The target, a DUF1735 domain-containing protein from Bacteroidota: MKIAPPTKRIFKLLLFSILFISCSSDLDFDQVKDLKLEPVIVANLAYFDVAANKFVDNGMEQQIPFDVQNFNVFKDQYFRDNLAKAEFNFELENTINRAFTLNVLFLNDNDQILQSIRLAIPAYSGTSNVIKYPTEVFENQRLDLLKQSTKIGFVVIMAAGPPLNENSVGSLKLRSSATAYMVIQ

The starting design, a 69-residue minibinder: QSLEEQKEKIRERMEKLKQFIIENNITSAKFTVVIDNDDEGDLEEIEELVKLFMKLAKEIIEEYKKHKQ

Computed backbone of the complex, before any changes:
């Protein structure tokens, strides 16, 4: 039996590996009592596809009534308390020969506007163009206001320009998403 | 994909995450949750899915604390 030195060294390495794993697990377990989860939640927010002739009634131009929807995610205290940052992304394609403004309104239960996002939409110029607006970031005070929201409104305002009629072509299309950065301990 | 199908996917994925965290003694996890809502989906569906996710995330935290005790 002439293999004692290599056998002992191999045995010590295996024992050391087992002990290292055990010590590391025990130390981590004893020293860390809390789990930290940092989920990033992504969802589609709103989609619109509004034809040009929706801005016309009986040969007369009209604005579209804005719609306000419940936005109740912040009524959940656990969600509100663990939300560290929010982002909103908007993409618009306008093929109507008129400029628009989109106002995204964050409202409370009393229909008071807490804050808003204003997106300028240029008139169609003959080439379709999807505009990707800069990400709207909600941190600190802006996030604190967002957390008070219970409703979201999308208001489209048509700017002055060449007249529209029932035969006008094109559409205004919106795609949007929300991203929530959570820290849950 | 229906709302109930999306809820079941969330439950399944969160259960797998919970088992992975507990079995491997994970102390921190960062991950992305994509809510697959259709263009016709409304904020009410998003709210329901987020509420389910937050409930399950809270349960993972609570079970982790019990396992460590």
């Amino acid at each position: 039996m002439k293999i004692a030195p290599p056998t002992k060294r191999i045995f010590k390495l295996l024992l050391f590996s087992i002990l290292f794993i055990s010590c590391s697990s025990d130390l981590d377990f004893d020293q860390v009592k809390d789990l930290k989860l940092e989920p990033v939640i992504v969802a589609n927010l709103a989609y619109f596809d509004v034809a040009a002739n929706k801005f016309v009634d009986n040969g007369m131009e009209q604005q579209i009534p804005f719609d306000v929807q419940n936005f109740n995610v912040f009524k959940d205290q656990y969600f509100r308390d663990n939300l560290a940052k929010a982002e909103f992304n908007f993409e618009l394609e306008n093929t109507i020969n008129r400029a628009f403004t989109l106002n995204v309104l964050f409202l409370n239960d009393n229909d008071q506007i807490l804050q808003s996002i204003r997106l300028a939409i240029p008139a169609y110029s003959g080439t379709s163009n999807v505009i990707k607006y800069p990400t709207e970031v909600f941190e600190n005070q802006r996030l604190d206001l967002l957390k008070q929201s219970t409703k979201i409104g999308f208001v489209v305002i048509m700017a002055a320009g060449p007249p529209l009629n029932e035969n006008s072509v094109g559409s205004l299309k919106l795609r949007s998403s929300a991203t929530a950065y959570m820290v849950i301990q | 994909q229906s709302l109930e199908e999306q809820k079941e996917k969330i439950r399944e994925r969160m259960e797998k995450l919970k088992q992975f965290i507990i079995e491997n003694n994970i102390t921190s996890a960062k991950f992305t949750v994509v809510i697959d809502n259709d263009d016709e989906g409304d904020l009410e569906e998003i709210e329901e899915l987020v509420k389910l996710f937050m409930k399950l995330a809270k349960e993972i935290i609570e079970e982790y604390k019990k396992h460590k005790q």

The site centred on a target strand running from Lys36 to Tyr47. The binder laid its own strand alongside, pairing backbones through Ala29, Phe31, Val33 and Ile35. Its second helix covered a neighbouring, largely hydrophobic surface that included target Leu35, Val73, Tyr78, Phe79 and Ile184. All structures and outcomes here were predicted by a model, so experiments might tell a different story.

The first design carried the binder mutation Lys65Asn and scored about level with the start. Near the end of the second helix, the lysine had only grazed target Asp34, and the asparagine found no lasting partner. The binder shifted, gaining a contact with target Val32 and losing one with target Leu45. The start remained the running best.

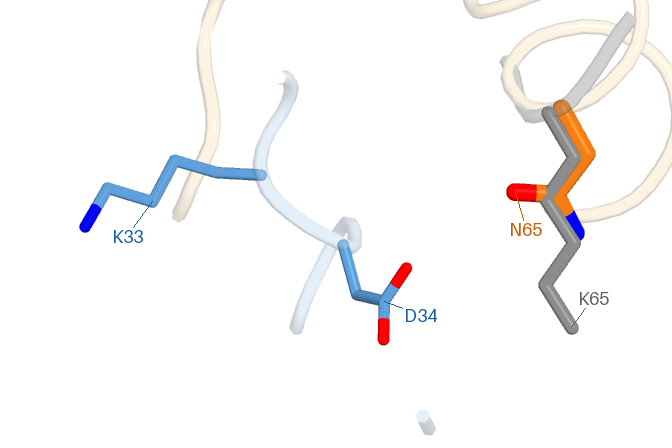
Lys65Asn beside target Lys33 and Asp34, with the old side chain in gray, the new one in orange and target residues in blue. Dashes in these pictures mark polar contacts in a single prediction; some don't hold up in repeat predictions, and the text doesn't count them.

Asp39Pro, in the loop after the binder's strand, ranked higher than the start. The aspartate had merely brushed target Tyr47, whereas the proline rested against both that ring and target Asn44. The binder also moved, bringing its Glu40 against the same tyrosine. Proline restricts the backbone and offers a nonpolar face to aromatic rings, so it may have both steadied the loop and improved its fit. This design became the running best.

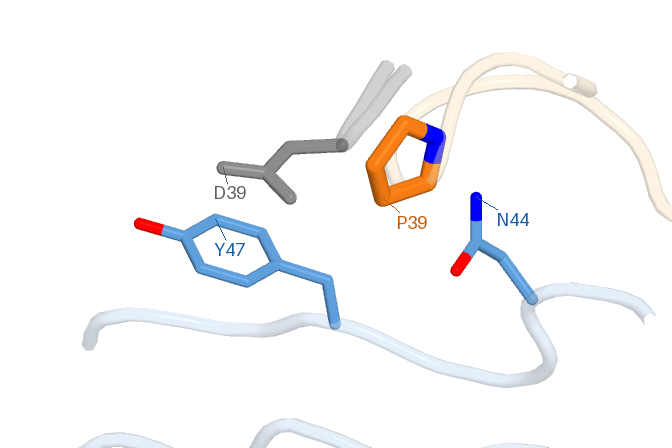
Asp39Pro with target Asn44 and Tyr47.

Adding Ile46Val and Lys68Asn, both in the second helix, gave a design that outperformed the running best in silico. The smaller valine kept the contact with target Ala43, while position 68 traded a glancing touch on target Gln31 for one on target Lys33. Elsewhere, binder Glu47 gained a hydrogen bond to the backbone of target Asn72, and binder Tyr64 met target Asp34. The helix may have seated better, though neither mutation could be credited alone. Both were carried forward with Asp39Pro.

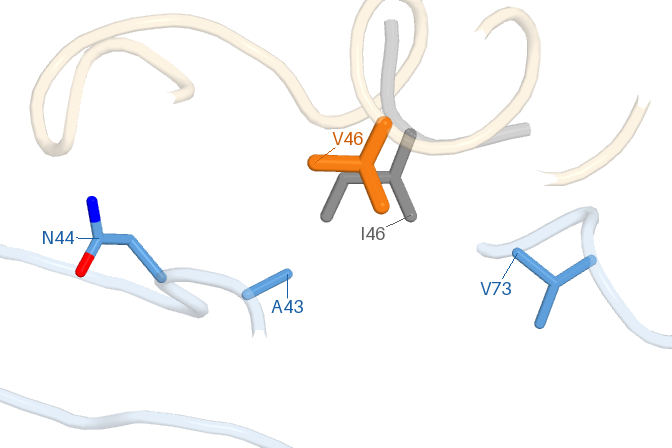
Ile46Val among target Ala43, Asn44 and Val73.

Thr27Leu with Lys30Tyr scored below the running best. In the loop before the binder's strand, leucine preserved the backbone pairing with target Lys36 but lost threonine's hydrogen bond to target Ser24. On the strand, tyrosine kept lysine's contact with target Glu38 and added target Val40, and the binder shifted. The contacts did not single out a cause, and both mutations were dropped.

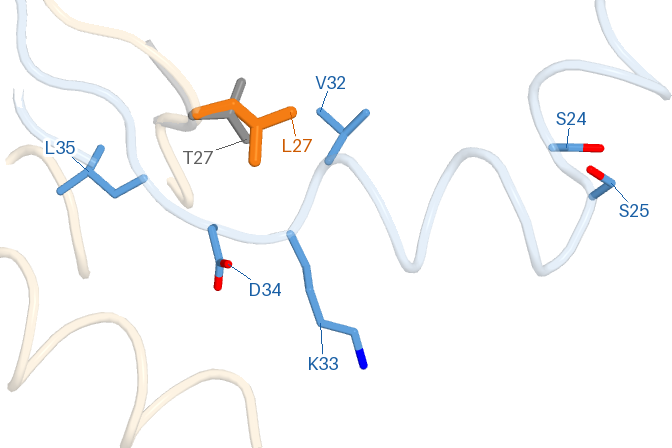
Thr27Leu near target Ser24, Ser25 and the stretch from Val32 to Leu35.

Ile10Met and Glu40Gln together left the ranking essentially unchanged and were not kept. Position 10, in the first helix, had no stable target contact with either side chain. In the loop, glutamine lay against target Tyr47 as glutamate had, suggesting that this contact did not need a negative charge.

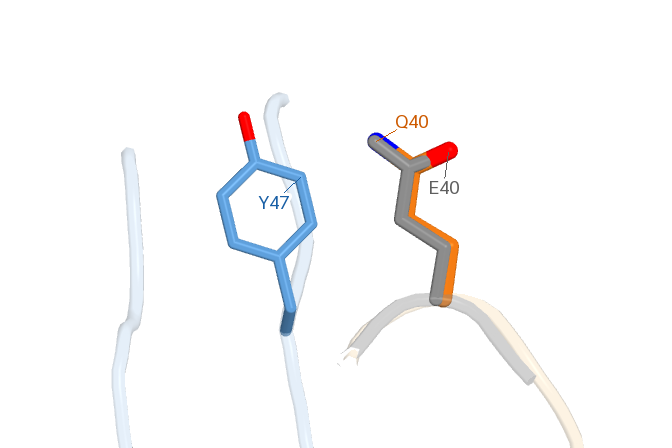
Glu40Gln next to target Tyr47.

The pair Pro39Asp and Asn68Lys, which restored two starting residues, ranked lower than the running best. The aspartate still touched target Tyr47 and formed a salt bridge with target Arg175, and the lysine hydrogen-bonded to the backbone of target Lys33. However, proline's contact with target Asn44 vanished, and binder Leu43 came away from target Phe71. The new polar contacts apparently did not repay the lost packing, in keeping with proline's earlier benefit. Binder Pro39 and Asn68 stayed.

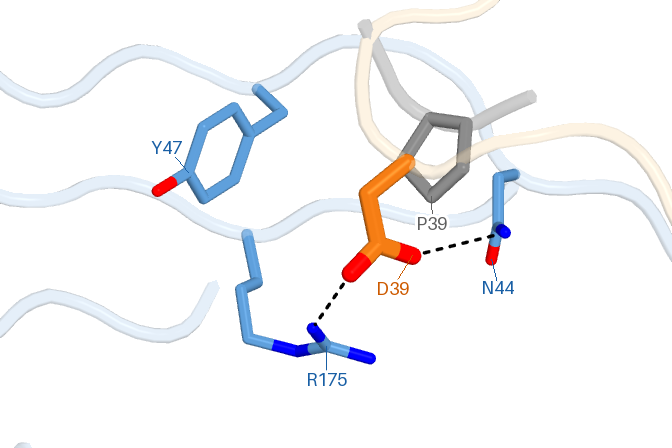
Pro39Asp with target Asn44, Tyr47 and Arg175.

With Asp36Glu, at the end of the binder's strand, the design scored on a par with the running best. Aspartate had lacked a steady partner, and the longer glutamate reached target Phe11. That extra contact brought no evident advantage, so the aspartate was retained.

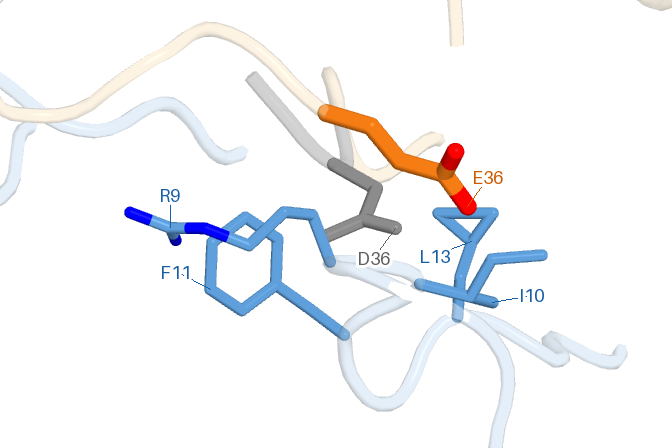
Asp36Glu near target Arg9, Ile10, Phe11 and Leu13.

Gln6Met ranked about the same as the running best and was set aside. Neither side chain engaged the target consistently from this spot early in the first helix, so the added hydrophobicity probably had nothing to act on.

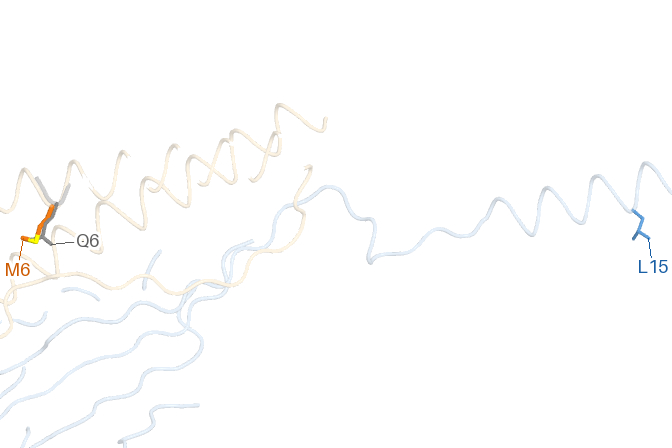
Gln6Met with target Leu15.

A design combining Val50Pro and Phe53Met underperformed the running best in silico. Valine had touched target Phe79, and proline reached target Ile41 and Val73 as well. Methionine kept phenylalanine's partners, target Pro39 and Ile41. Although the binder's strand gained some contacts, its Val33 lost target Ile41, and binder Glu47 lost target Val73. Both mutations lay in the middle of the second helix, where proline, lacking an amide hydrogen, may have disturbed the helical backbone. Losing the aromatic ring could also have mattered, and neither change was kept.

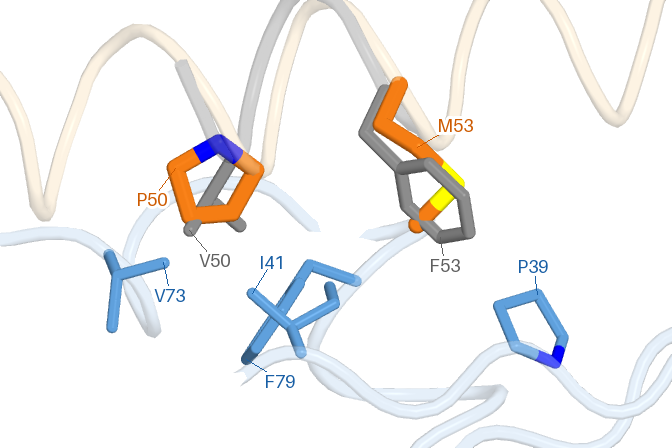
Val50Pro and Phe53Met with target Pro39, Ile41, Val73 and Phe79.

Asn37Leu scored far below the running best. Just past the binder's strand, the asparagine had nestled against target Asn44 and hydrogen-bonded to it through both backbone and side chain. Leucine, similar in size but without a polar amide, hardly reached that residue. The binder shifted, and although its Ile35 gained a backbone bond to target Asn44, its Pro39 lost that residue and its Val46 lost target Ala43. The asparagine, which was retained, probably anchored the loop and so positioned the nearby packing.

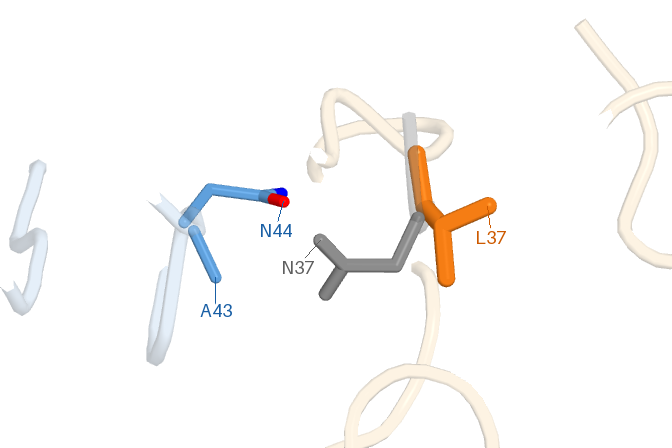
Asn37Leu beside target Ala43 and Asn44.

Phe20Leu plus Asn25Asp roughly tied with the running best, which stayed in place. Shrinking the first-helix phenylalanine removed its contact with target Ile21. In the following loop, aspartate formed a salt bridge with target Lys33, which asparagine had only skimmed. The loss and gain may have cancelled, or each may have mattered little.

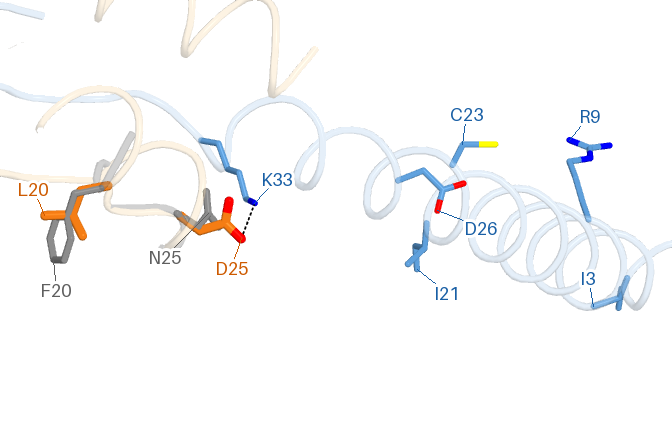
Phe20Leu and Asn25Asp amid target residues including Ile21, Cys23, Asp26 and Lys33.

Ile60Glu and Tyr64Gln, late in the second helix, together ranked lower than the running best and were discarded. Isoleucine had lightly touched target Leu35 and Leu37, while glutamate brushed only the former. Glutamine kept tyrosine's contact with target Leu35 and bonded to the backbone of target Lys33, but lost target Asp34. Despite further hydrogen bonds elsewhere, placing more polar side chains beside the target's leucines probably left a hydrophobic patch less well covered.

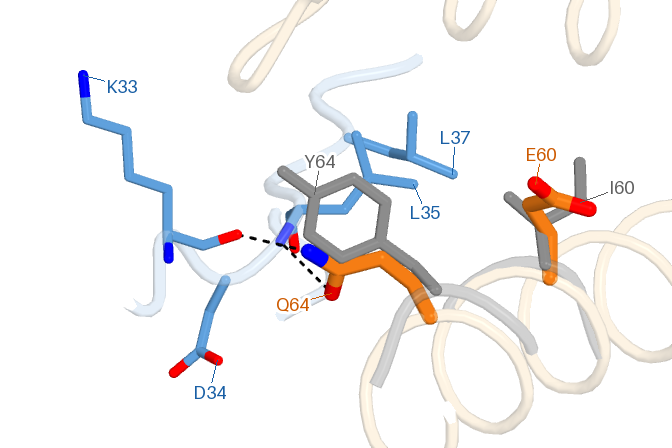
Tyr64Gln and Ile60Glu with target Lys33, Asp34, Leu35 and Leu37.

Thr27Tyr with Phe31Ile scored neither clearly above nor below the running best, and neither was adopted. Tyrosine gave up the hydrogen bond to target Ser24 and leaned on target Lys33, with its backbone pairing intact. On the strand, isoleucine preserved phenylalanine's contacts with target Pro39 and Val40, adding packing with target Leu37 and a backbone bond to target Glu38. A branched hydrophobic residue, well suited to strands, seemed an adequate substitute for the ring.

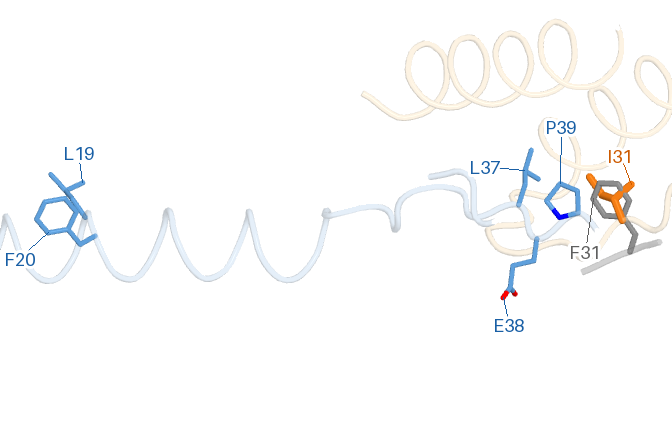
Phe31Ile among target Leu19, Phe20, Leu37, Glu38 and Pro39.

Leu3Ile made no real difference to the ranking and was left behind. The binder's placement changed, but neither isomer made lasting contact with the target from the start of the first helix.

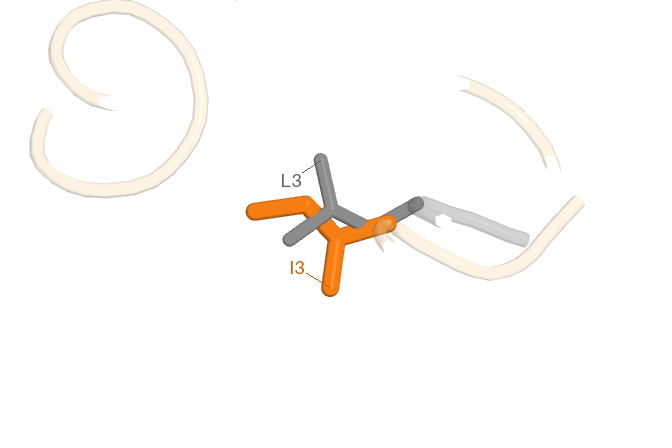
Leu3Ile, with no target residue close enough to be drawn.

Thr27Asn and Lys58Tyr produced a design that ranked alongside the running best without replacing it. Asparagine kept the backbone bond to target Lys36 and exchanged target Ser24 for Lys33, again suggesting that the serine hydrogen bond was dispensable. In the second helix, tyrosine maintained lysine's contact with target Tyr78, reached target Ile184 and hydrogen-bonded to target Asn82. The contacts did not explain why these additions brought no gain.

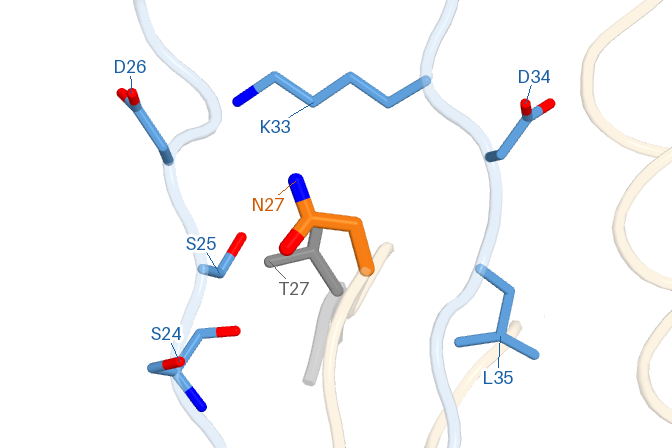
Thr27Asn near target Ser24 to Asp26 and Lys33 to Leu35.

The best design overall carried Asp39Pro, Ile46Val and Lys68Asn, ranked higher than the start and had a confidently predicted interface: QSLEEQKEKIRERMEKLKQFIIENNITSAKFTVVIDNDPEGDLEEVEELVKLFMKLAKEIIEEYKKHNQ

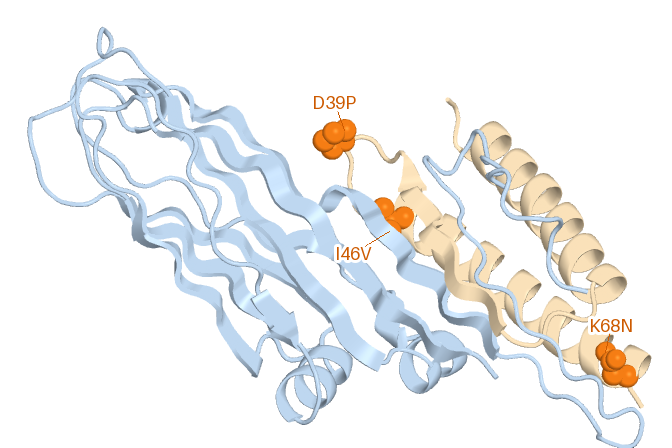
The whole final complex, with the target in pale blue, the binder in pale orange and the Asp39Pro, Ile46Val and Lys68Asn side chains as orange spheres.

Taken together, the predictions favored a binder that paired its backbone with the target strand from Lys36 to Val42, with hydrophobic side chains at binder positions 31, 33 and 35. In the loop beyond, they favored asparagine at 37 to hydrogen-bond with target Asn44, and proline at 39 to fit against target Asn44 and Tyr47. These were the clearest preferences, because single mutations isolated them.

Along the second helix, the modelled interface rested on nonpolar binder residues: Leu43, Val46, Val50, Phe53, Met54 and Ile61. Binder Glu47 added a hydrogen bond to the target backbone, and binder Tyr64 covered target Leu35. Evidence here was less direct, since these positions were changed only in pairs or not at all. Binder positions 3, 6, 10, 36 and 65 tolerated the substitutions tried.

The predictions argued most strongly against replacing binder Asn37 with leucine. More tentatively, they disfavored proline in the middle of the second helix, the more polar pair at binder positions 60 and 64, and leucine at 27 combined with tyrosine at 30. Extra contacts alone were a poor guide to predicted binding, and the favored design kept the strand paired, the loop anchored and the target's hydrophobic surface covered.